User: How can an antibody grip a surface where charged side chains, which are costly to take out of water, lie right beside small hydrophobic ones? My target is a FeoA domain-containing protein from Arsenicicoccus.

Target sequence: MPSLEDRVPLGSAPLRAPARVVEVVAAAAPRRRLAELGLRPGAVVQARSRTSGGGRVVAVDGSRIALDRATVSGLIVELADAELADVELTDVEGSAR

Starting antibody Fv: VH: EVQLQESGPSLVKPSQTLSLTCSVTGDSITSQAWSWIRKFPGNKLEYMGYISKRGGTYYHPSLKSRISITRDTSKNQHYLQLSSVTTEDTATYYCANGSLEYWGEGTLVTVSA VL: DIVLTQSPATLSVTPGDSVSLSCRASQSIETLLHWYQQKSHESPRLLIKYAQFAESGIPSRFSGSGSGTDFTLSINSVETEDFGMYFCQQSFQKPYTFGGGTKLEIK

A model of the two together, with the target as the first chain:
């Protein structure tokens, strides 16, 4: 299974595991639209649940977005560094502010 | 552009410790993980381990008793040490980033009496 | 450990031919399969990441496909610069492993 600092497609990331987007592999128009939704390199995201057809409901920037399988296959993320990073990379969990 | 360069001795005697340096330019070594890979005669590649951007390490289980990967952030270098070497450790050694996207040029290390 | 079995071991072709190289995993690795090229006296070069996505700067004649256990690297119209070794590598489970390689050589 994926481990600390592994780079994986979001579709292969564990549910409710914080991750940082490192690359969005898509054509220019879809990539721009994903960026407008907050899905850009550097963003902290979580796959929250599976959808039928292999997609994910993804938490980003306080919102939840349903993404299809093709999209989550091209959203490359790095799993959070469990040693020291929990406070800085993953403390958006459950916070209203 | 990230560039990596291995350095160290090309000949090591059995039972000694193999020590290699990877010098990184174009990025800070604290920005990502850094890996060591070796290629044996006969084209067999082995992933040896990494040092994470926060200094934690992972080692291939077959090497865990003999391997150490460390770094010096002030020199922007990371290091491989492999103790108690035998002729079976003869290989070309590569350093790379964590995603194996950028590789050094490689350095052949021969273990021979 | 996850074993990656590459076939054929050697593939002899004429420039202009289109070819496919196989990599089979001993268990599902989803799409966490990557392809590398290594020419004589050079370092490995990442070609295809996550089964299907070409690395920046890789010629469009290279493509990858597959998921689960069966993966293919395709080269449409081989050029003389393409001869060399090709390795697959999985990042699904530690220890990460490489296939034994396919040598692409001139007929």
């Amino acid at each position: 299974m994926p481990s600390l600092e592994d780079r994986v497609p979001l579709g292969s990331a564990p549910l409710r595991a914080p991750a940082r987007v490192v690359e969005v592999v898509a054509a220019a128009a879809p990539r721009r639209r994903l960026a407008e939704l907050g899905l850009r390199p550097g963003a902290v995201v979580q796959a929250r649940s599976r959808t039928s057809g292999g997609g994910r409901v993804v938490a980003v920037d306080g919102s939840r977005i349903a993404l299809d399988r093709a999209t989550v296959s091209g959203l490359i993320v790095e799993l959070a560094d469990a040693e020291l990073a929990d406070v800085e990379l993953t403390d958006v969990e459950g916070s209203a502010r | 552009e990230v560039q990596l360069q291995e350095s160290g001795p090309s000949l090591v005697k059995p039972s000694q410790t193999l020590s290699l340096t990877c010098s990184v330019t174009g990025d800070s070594i604290t920005s990502q993980a850094w890996s060591w890979i070796r290629k044996f005669p006969g084209n067999k590649l082995e992933y040896m381990g990494y040092i994470s951007k926060r200094g934690g390490t992972y080692y291939h289980p077959s090497l865990k008793s003999r391997i150490s990967i460390t770094r010096d952030t002030s020199k922007n270098q990371h290091y491989l040490q492999l103790s108690s070497v035998t002729t079976e450790d003869t290989a070309t050694y590569y350093c790379a980033n964590g995603s194996l996207e950028y590789w050094g040029e490689g350095t052949l290390v021969t273990v021979s009496a | 450990d996850i074993v990656l079995t590459q076939s054929p071991a050697t593939l002899s072709v004429t420039p202009g031919d289109s070819v496919s190289l196989s990599c089979r995993a001993s268990q599902s690795i989803e799409t966490l399969l990557h392809w590398y090229q290594q020419k004589s006296h050079e370092s490995p070069r990442l070609l295809i990441k996550y089964a299907q996505f070409a690395e920046s700067g890789i010629p469009s004649r290279f493509s990858g496909s597959g998921s689960g256990t069966d993966f293919t690297l395709s080269i449409n119209s081989v050029e003389t610069e393409d001869f060399g070794m090709y390795f697959c590598q999985q990042s699904f489970q530690k220890p990460y492993t490489f296939g034994g390689g396919t040598k692409l050589e001139i007929k």

Reply: It has to cover the nonpolar groups while leaving the charges either paired or solvated. The structures and effects I describe come from a structure prediction model, so real binding may differ. Numbering is sequential along each chain rather than following an antibody scheme.

At the start, light-chain Leu32, Tyr50 and Phe53 cover target residues including Val8, Pro9, Val25 and Ile76. Light-chain Lys49 and Lys94 pair with target Glu23 and Asp6, and heavy-chain Lys53 and Arg54 with target Glu78 and Asp81. Each trial is built on and compared with the current lead, initially this design.

User: What does light-chain F53W do in CDR-L2?

Reply: The model makes it far less likely to bind. Like phenylalanine, tryptophan rests against target Val25, Ser73 and Gly74, and it adds a hydrogen bond to the Ser73 backbone. These contacts don't explain the drop, though the larger ring may fit less comfortably.

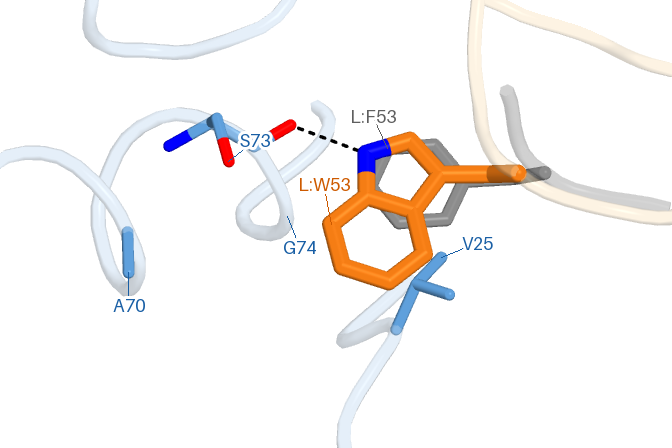
Light-chain F53W near target Val25, Ser73 and Gly74, with the old side chain gray, the new one orange and target residues blue. These views use one predicted model apiece and draw its polar contacts as dashes; the text counts only contacts that most of the models share.

User: And light-chain K49Y, in the framework?

Reply: Predicted binding becomes much less likely. The lysine forms a salt bridge with target Glu23, which neutral tyrosine cannot replace. The variant has no reliable placement on the target, suggesting that this charge pair helps anchor the antibody.

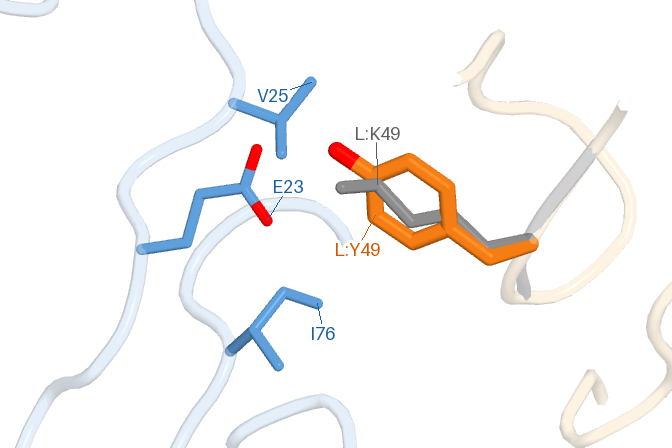
Light-chain K49Y laid onto the earlier pose, beside target Glu23, Val25 and Ile76.

User: What about heavy-chain S52K/light-chain Q93M?

Reply: That pair is far less likely to bind, by the model. The CDR-H2 serine only grazes target Glu5, as the CDR-L3 glutamine does target Met1. The new pose is uncertain, and such faint starting contacts don't reveal which substitution is responsible.

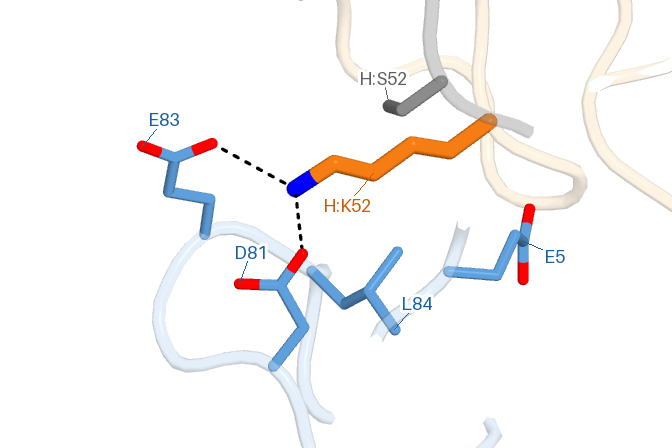
Heavy-chain S52K with target Glu5, Asp81, Glu83 and Leu84.

User: How does light-chain K94F fare in CDR-L3?

Reply: Its modelled chance of binding falls sharply. Lysine hydrogen-bonds to target Ser3 and pairs with target Asp6. Phenylalanine can do neither, and no dependable pose emerges, so this polar spot probably suits a charged donor better than a hydrophobic ring.

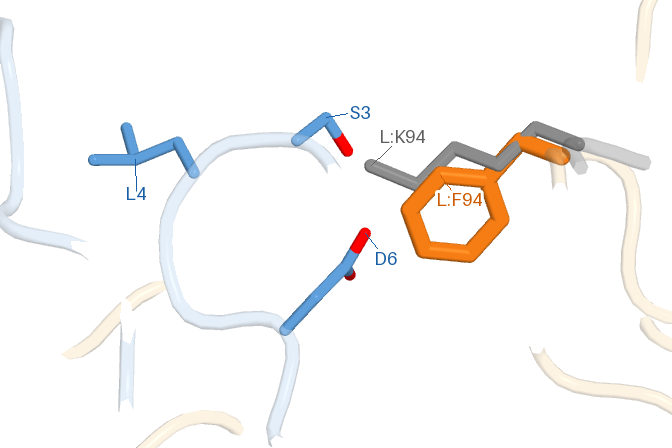
Light-chain K94F overlaid on the earlier pose, near target Ser3, Leu4 and Asp6.

User: What happens with heavy-chain S99H/light-chain L32G?

Reply: Binding is predicted to be far less likely. The CDR-H3 serine brushes target Arg7, while the CDR-L1 leucine covers target Val8 and Pro9. The model cannot place the variant with confidence. Removing that nonpolar cover is a plausible cause, but the histidine may contribute.

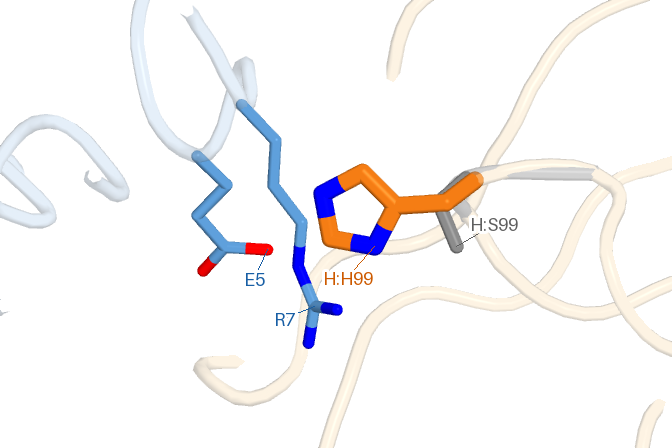
Heavy-chain S99H laid onto the earlier pose, with target Glu5 and Arg7.

User: And heavy-chain G55D/light-chain Y50Q?

Reply: By the model, it is much less likely to bind. The CDR-H2 glycine has no consistent target contact. The CDR-L2 tyrosine, however, lies against target Arg7, Val8, Pro9 and Ile76 and hydrogen-bonds to the Arg7 backbone. The variant's pose is unresolved, perhaps because glutamine lacks the broad ring, although the aspartate's effect cannot be separated.

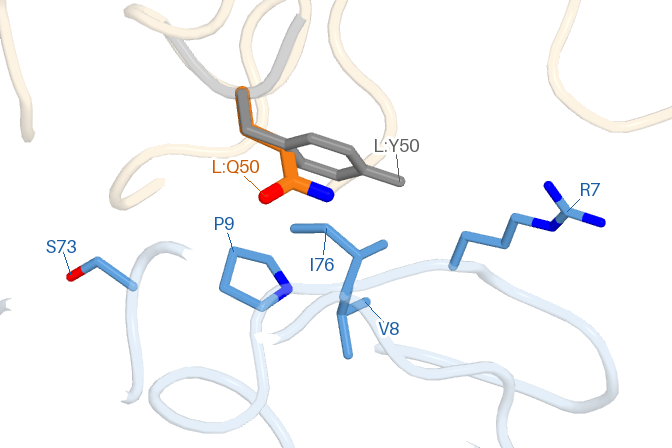
Light-chain Y50Q on the earlier pose, among target Arg7, Val8, Pro9 and Ile76.

User: What about light-chain L32I/Y50D?

Reply: This also comes out far less likely to bind in the prediction. Both original residues cover target Val8 and Pro9, and their replacements have no trustworthy pose. Aspartate would bring a charge against nonpolar surface, while isoleucine branches closer to the backbone than leucine. Either could disturb the fit.

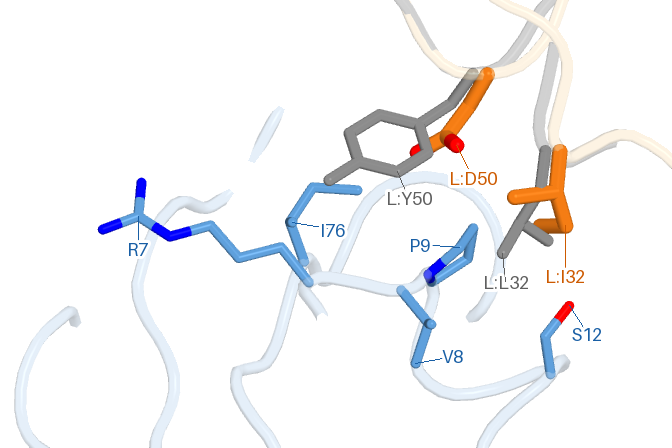
Light-chain L32I/Y50D overlaid on the earlier pose, near target Arg7, Val8, Pro9 and Ile76.

User: What does heavy-chain Q32E do in CDR-H1?

Reply: The model finds it about as likely to bind. Glutamine and glutamate both merely skim target Arg7, so the added charge gains no salt bridge. The starting design remains the current lead.

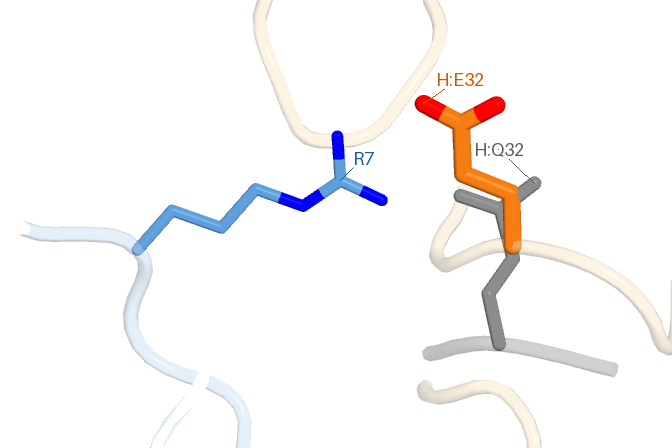
Heavy-chain Q32E beside target Arg7.

User: And light-chain Y96H, in CDR-L3?

Reply: It is more likely to bind, by the model, and becomes the current lead. Tyrosine hydrogen-bonds to target Asp6, whereas the shorter histidine hardly reaches it. The contacts don't explain the gain, but that hydrogen bond appears dispensable, perhaps because light-chain Lys94 already partners the aspartate.

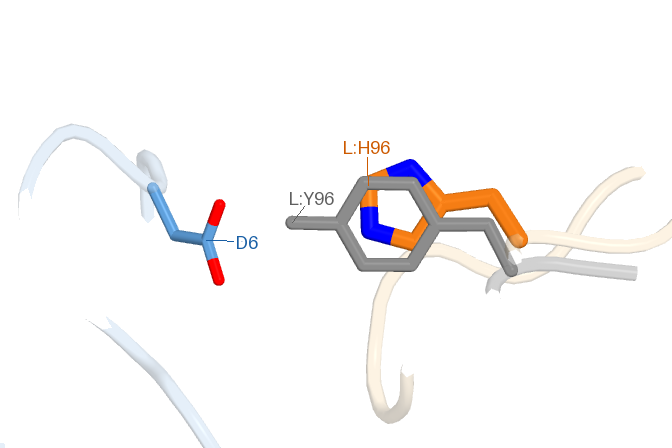
Light-chain Y96H beside target Asp6.

User: With that carried forward, how does light-chain L32I/Y50I fare?

Reply: The predicted likelihood of binding drops steeply. Leucine and tyrosine cover the patch around target Val8 and Pro9, but the isoleucine variant finds no convincing pose. Hydrophobicity alone seems insufficient, and shape probably matters at one or both positions.

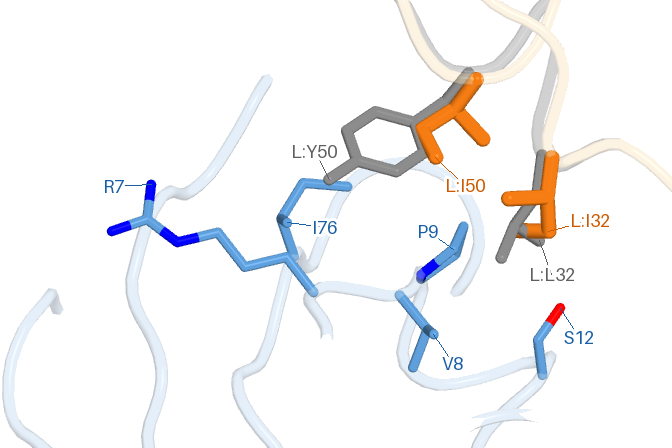
Light-chain L32I/Y50I laid onto the earlier pose, with target Arg7, Val8, Pro9 and Ile76.

User: What about light-chain Q52K in CDR-L2?

Reply: It is less likely to bind, according to the model. Old and new side chains both make only marginal contact with target Ser73. Lysine adds a charge without gaining a partner, but the contacts offer no clear cause.

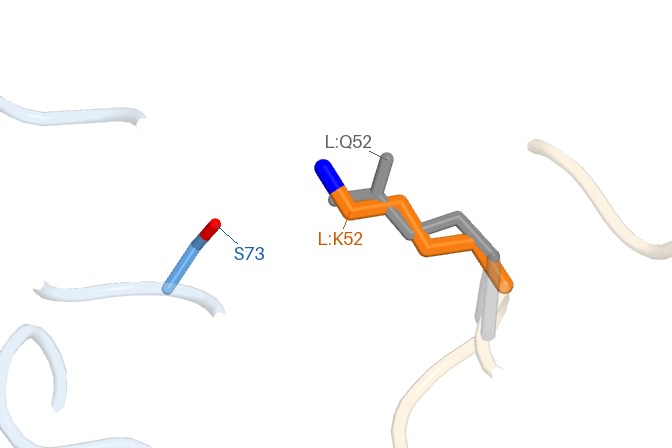
Light-chain Q52K beside target Ser73.

User: What follows from heavy-chain S52H/S99W?

Reply: The model rates binding as far less likely. The serines lightly touch target Glu5 and Arg7, respectively. Histidine instead grazes target Ser3, and tryptophan presses against target Leu4 and Arg7. Meanwhile, heavy-chain Lys53 loses its backbone hydrogen bond to target Glu5, so the added bulk may gain contact at the expense of existing geometry.

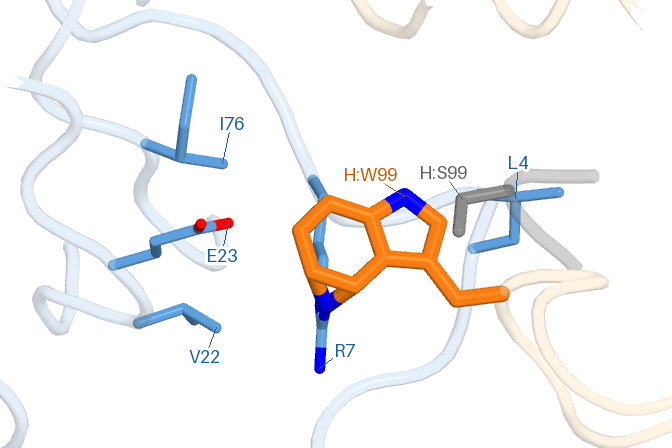
Heavy-chain S99W with target Leu4, Arg7, Val22, Glu23 and Ile76.

User: And heavy-chain Q32W/S52N?

Reply: This variant is computed to be less likely to bind. Asparagine sits against target Glu5 more fully than serine does, but tryptophan loses glutamine's faint contact with target Arg7. The antibody shifts, and light-chain Lys94 loses its hydrogen bond to target Ser3, which may outweigh the local gain.

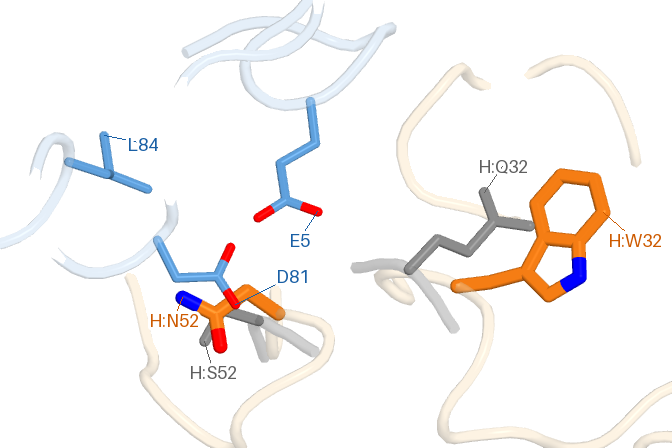
Heavy-chain Q32W/S52N with the old binder laid onto the new pose, near target Glu5, Asp81 and Leu84.

User: How about heavy-chain S99G/light-chain T31S?

Reply: Binding becomes much less likely in the model. The heavy-chain serine's slight contact with target Arg7 disappears, as does the CDR-L1 threonine's with target Pro9. Those small losses hardly explain so large an effect. Glycine might loosen CDR-H3, but this trial doesn't isolate it.

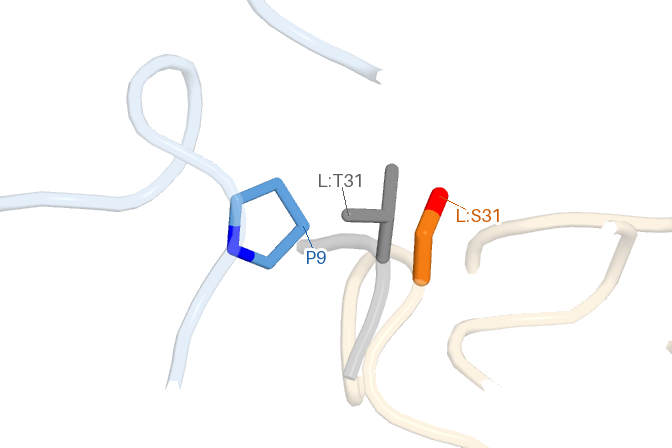
Light-chain T31S beside target Pro9.

User: What does light-chain L32R do alone?

Reply: It leaves the antibody far less likely to bind, by the model. Leucine offers a compact nonpolar surface to target Val8 and Pro9, and with arginine the placement becomes uncertain. A long, charged side chain probably suits that patch poorly.

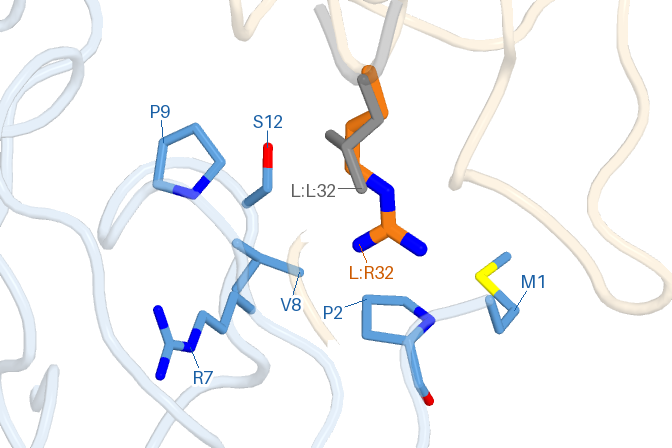
Light-chain L32R on the earlier pose, near target Arg7, Val8, Pro9 and Ser12.

User: And heavy-chain S52R/light-chain Y50F?

Reply: Together they make predicted binding more likely, and both enter the current lead. Arginine lies along target Leu4 and Glu5, where serine scarcely reaches Glu5. Phenylalanine keeps the ring's contacts with target Arg7, Val8, Pro9 and Ile76 while giving up the backbone hydrogen bond. Light-chain Leu32 also loses its packing against target Pro9. The tyrosine hydroxyl seems unnecessary here, though neither substitution can take the credit alone.

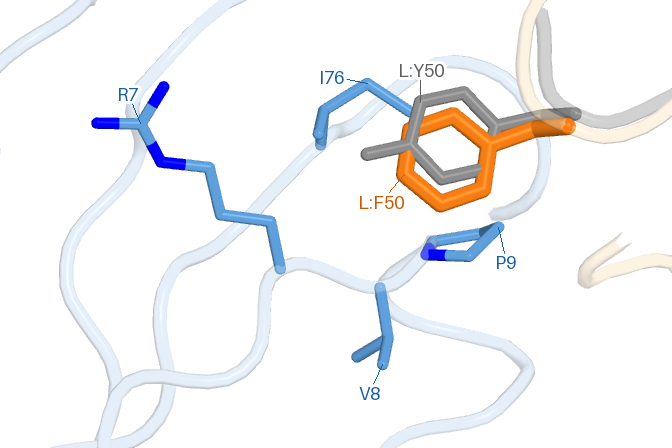
Light-chain Y50F among target Arg7, Val8, Pro9 and Ile76.

User: What about heavy-chain Y50N/light-chain F53Y?

Reply: The model judges it less likely to bind, so the current lead stays. In CDR-H2, asparagine loses tyrosine's glancing contacts with target Leu4 and Asp6. The new light-chain tyrosine still covers target Val25, Ser73 and Gly74, adding hydrogen bonds to Ser73 and the Gly74 backbone. Elsewhere, heavy-chain Arg54 gains contact with target Glu83, but heavy-chain Glu101 loses the salt bridge it makes to target Arg7 in the current lead, and light-chain Phe92 no longer rests on target Met1. Those losses may outweigh the gains.

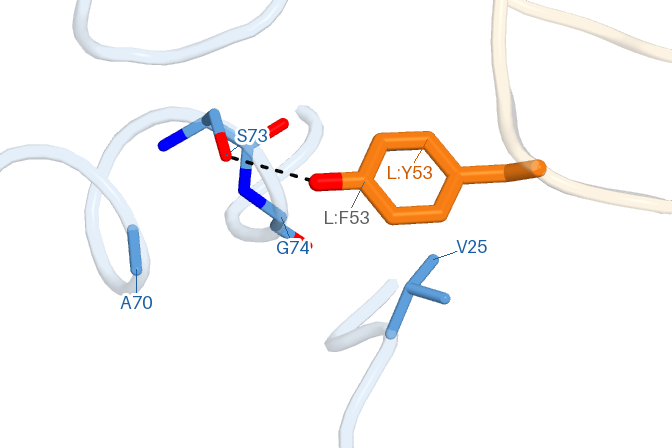
Light-chain F53Y near target Val25, Ser73 and Gly74.

User: Which design comes out best overall?

Reply: The one carrying heavy-chain S52R and light-chain Y50F/Y96H. By the model, it is more likely to bind than the start, and its interface is predicted with confidence.

Its sequence is: VH: EVQLQESGPSLVKPSQTLSLTCSVTGDSITSQAWSWIRKFPGNKLEYMGYIRKRGGTYYHPSLKSRISITRDTSKNQHYLQLSSVTTEDTATYYCANGSLEYWGEGTLVTVSA VL: DIVLTQSPATLSVTPGDSVSLSCRASQSIETLLHWYQQKSHESPRLLIKFAQFAESGIPSRFSGSGSGTDFTLSINSVETEDFGMYFCQQSFQKPHTFGGGTKLEIK

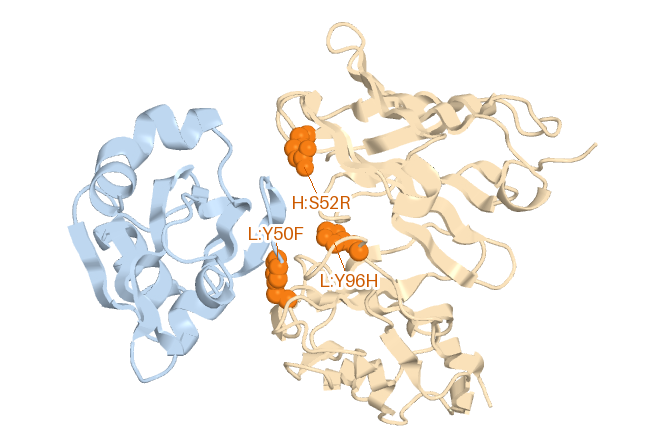
The whole final complex, with the target pale blue, the binder pale orange, and heavy-chain S52R and light-chain Y50F/Y96H as orange spheres.

User: What does this target want from a binder?

Reply: The predictions favor well-fitted nonpolar side chains surrounded by complementary charges. On the light chain, that means an aromatic ring at position 50 over target Arg7, Val8, Pro9 and Ile76, phenylalanine at 53 over target Val25, Ser73 and Gly74, and leucine retained at 32. Light-chain Lys49 and Lys94 supply positive partners for target Glu23 and Asp6, and histidine is preferred to tyrosine at light-chain 96.

In the best design, heavy-chain Arg52 lies along target Leu4 and Glu5, while heavy-chain Lys53 and Glu101 pair with target Glu78 and Arg7. Light-chain Glu30 hydrogen-bonds to target Ser12, and light-chain Phe92 holds target Met1 through packing and a backbone hydrogen bond. No trial isolates these contributions.

The predictions argue against replacing light-chain Lys49 or Lys94 with aromatics, putting arginine at light-chain 32, or enlarging light-chain Phe53. They also favor keeping heavy-chain Ser99 and the ring at light-chain 50, though that evidence comes only from paired substitutions. Here, preserving shape and charge pairing is a better guide to predicted binding than adding hydrogen bonds.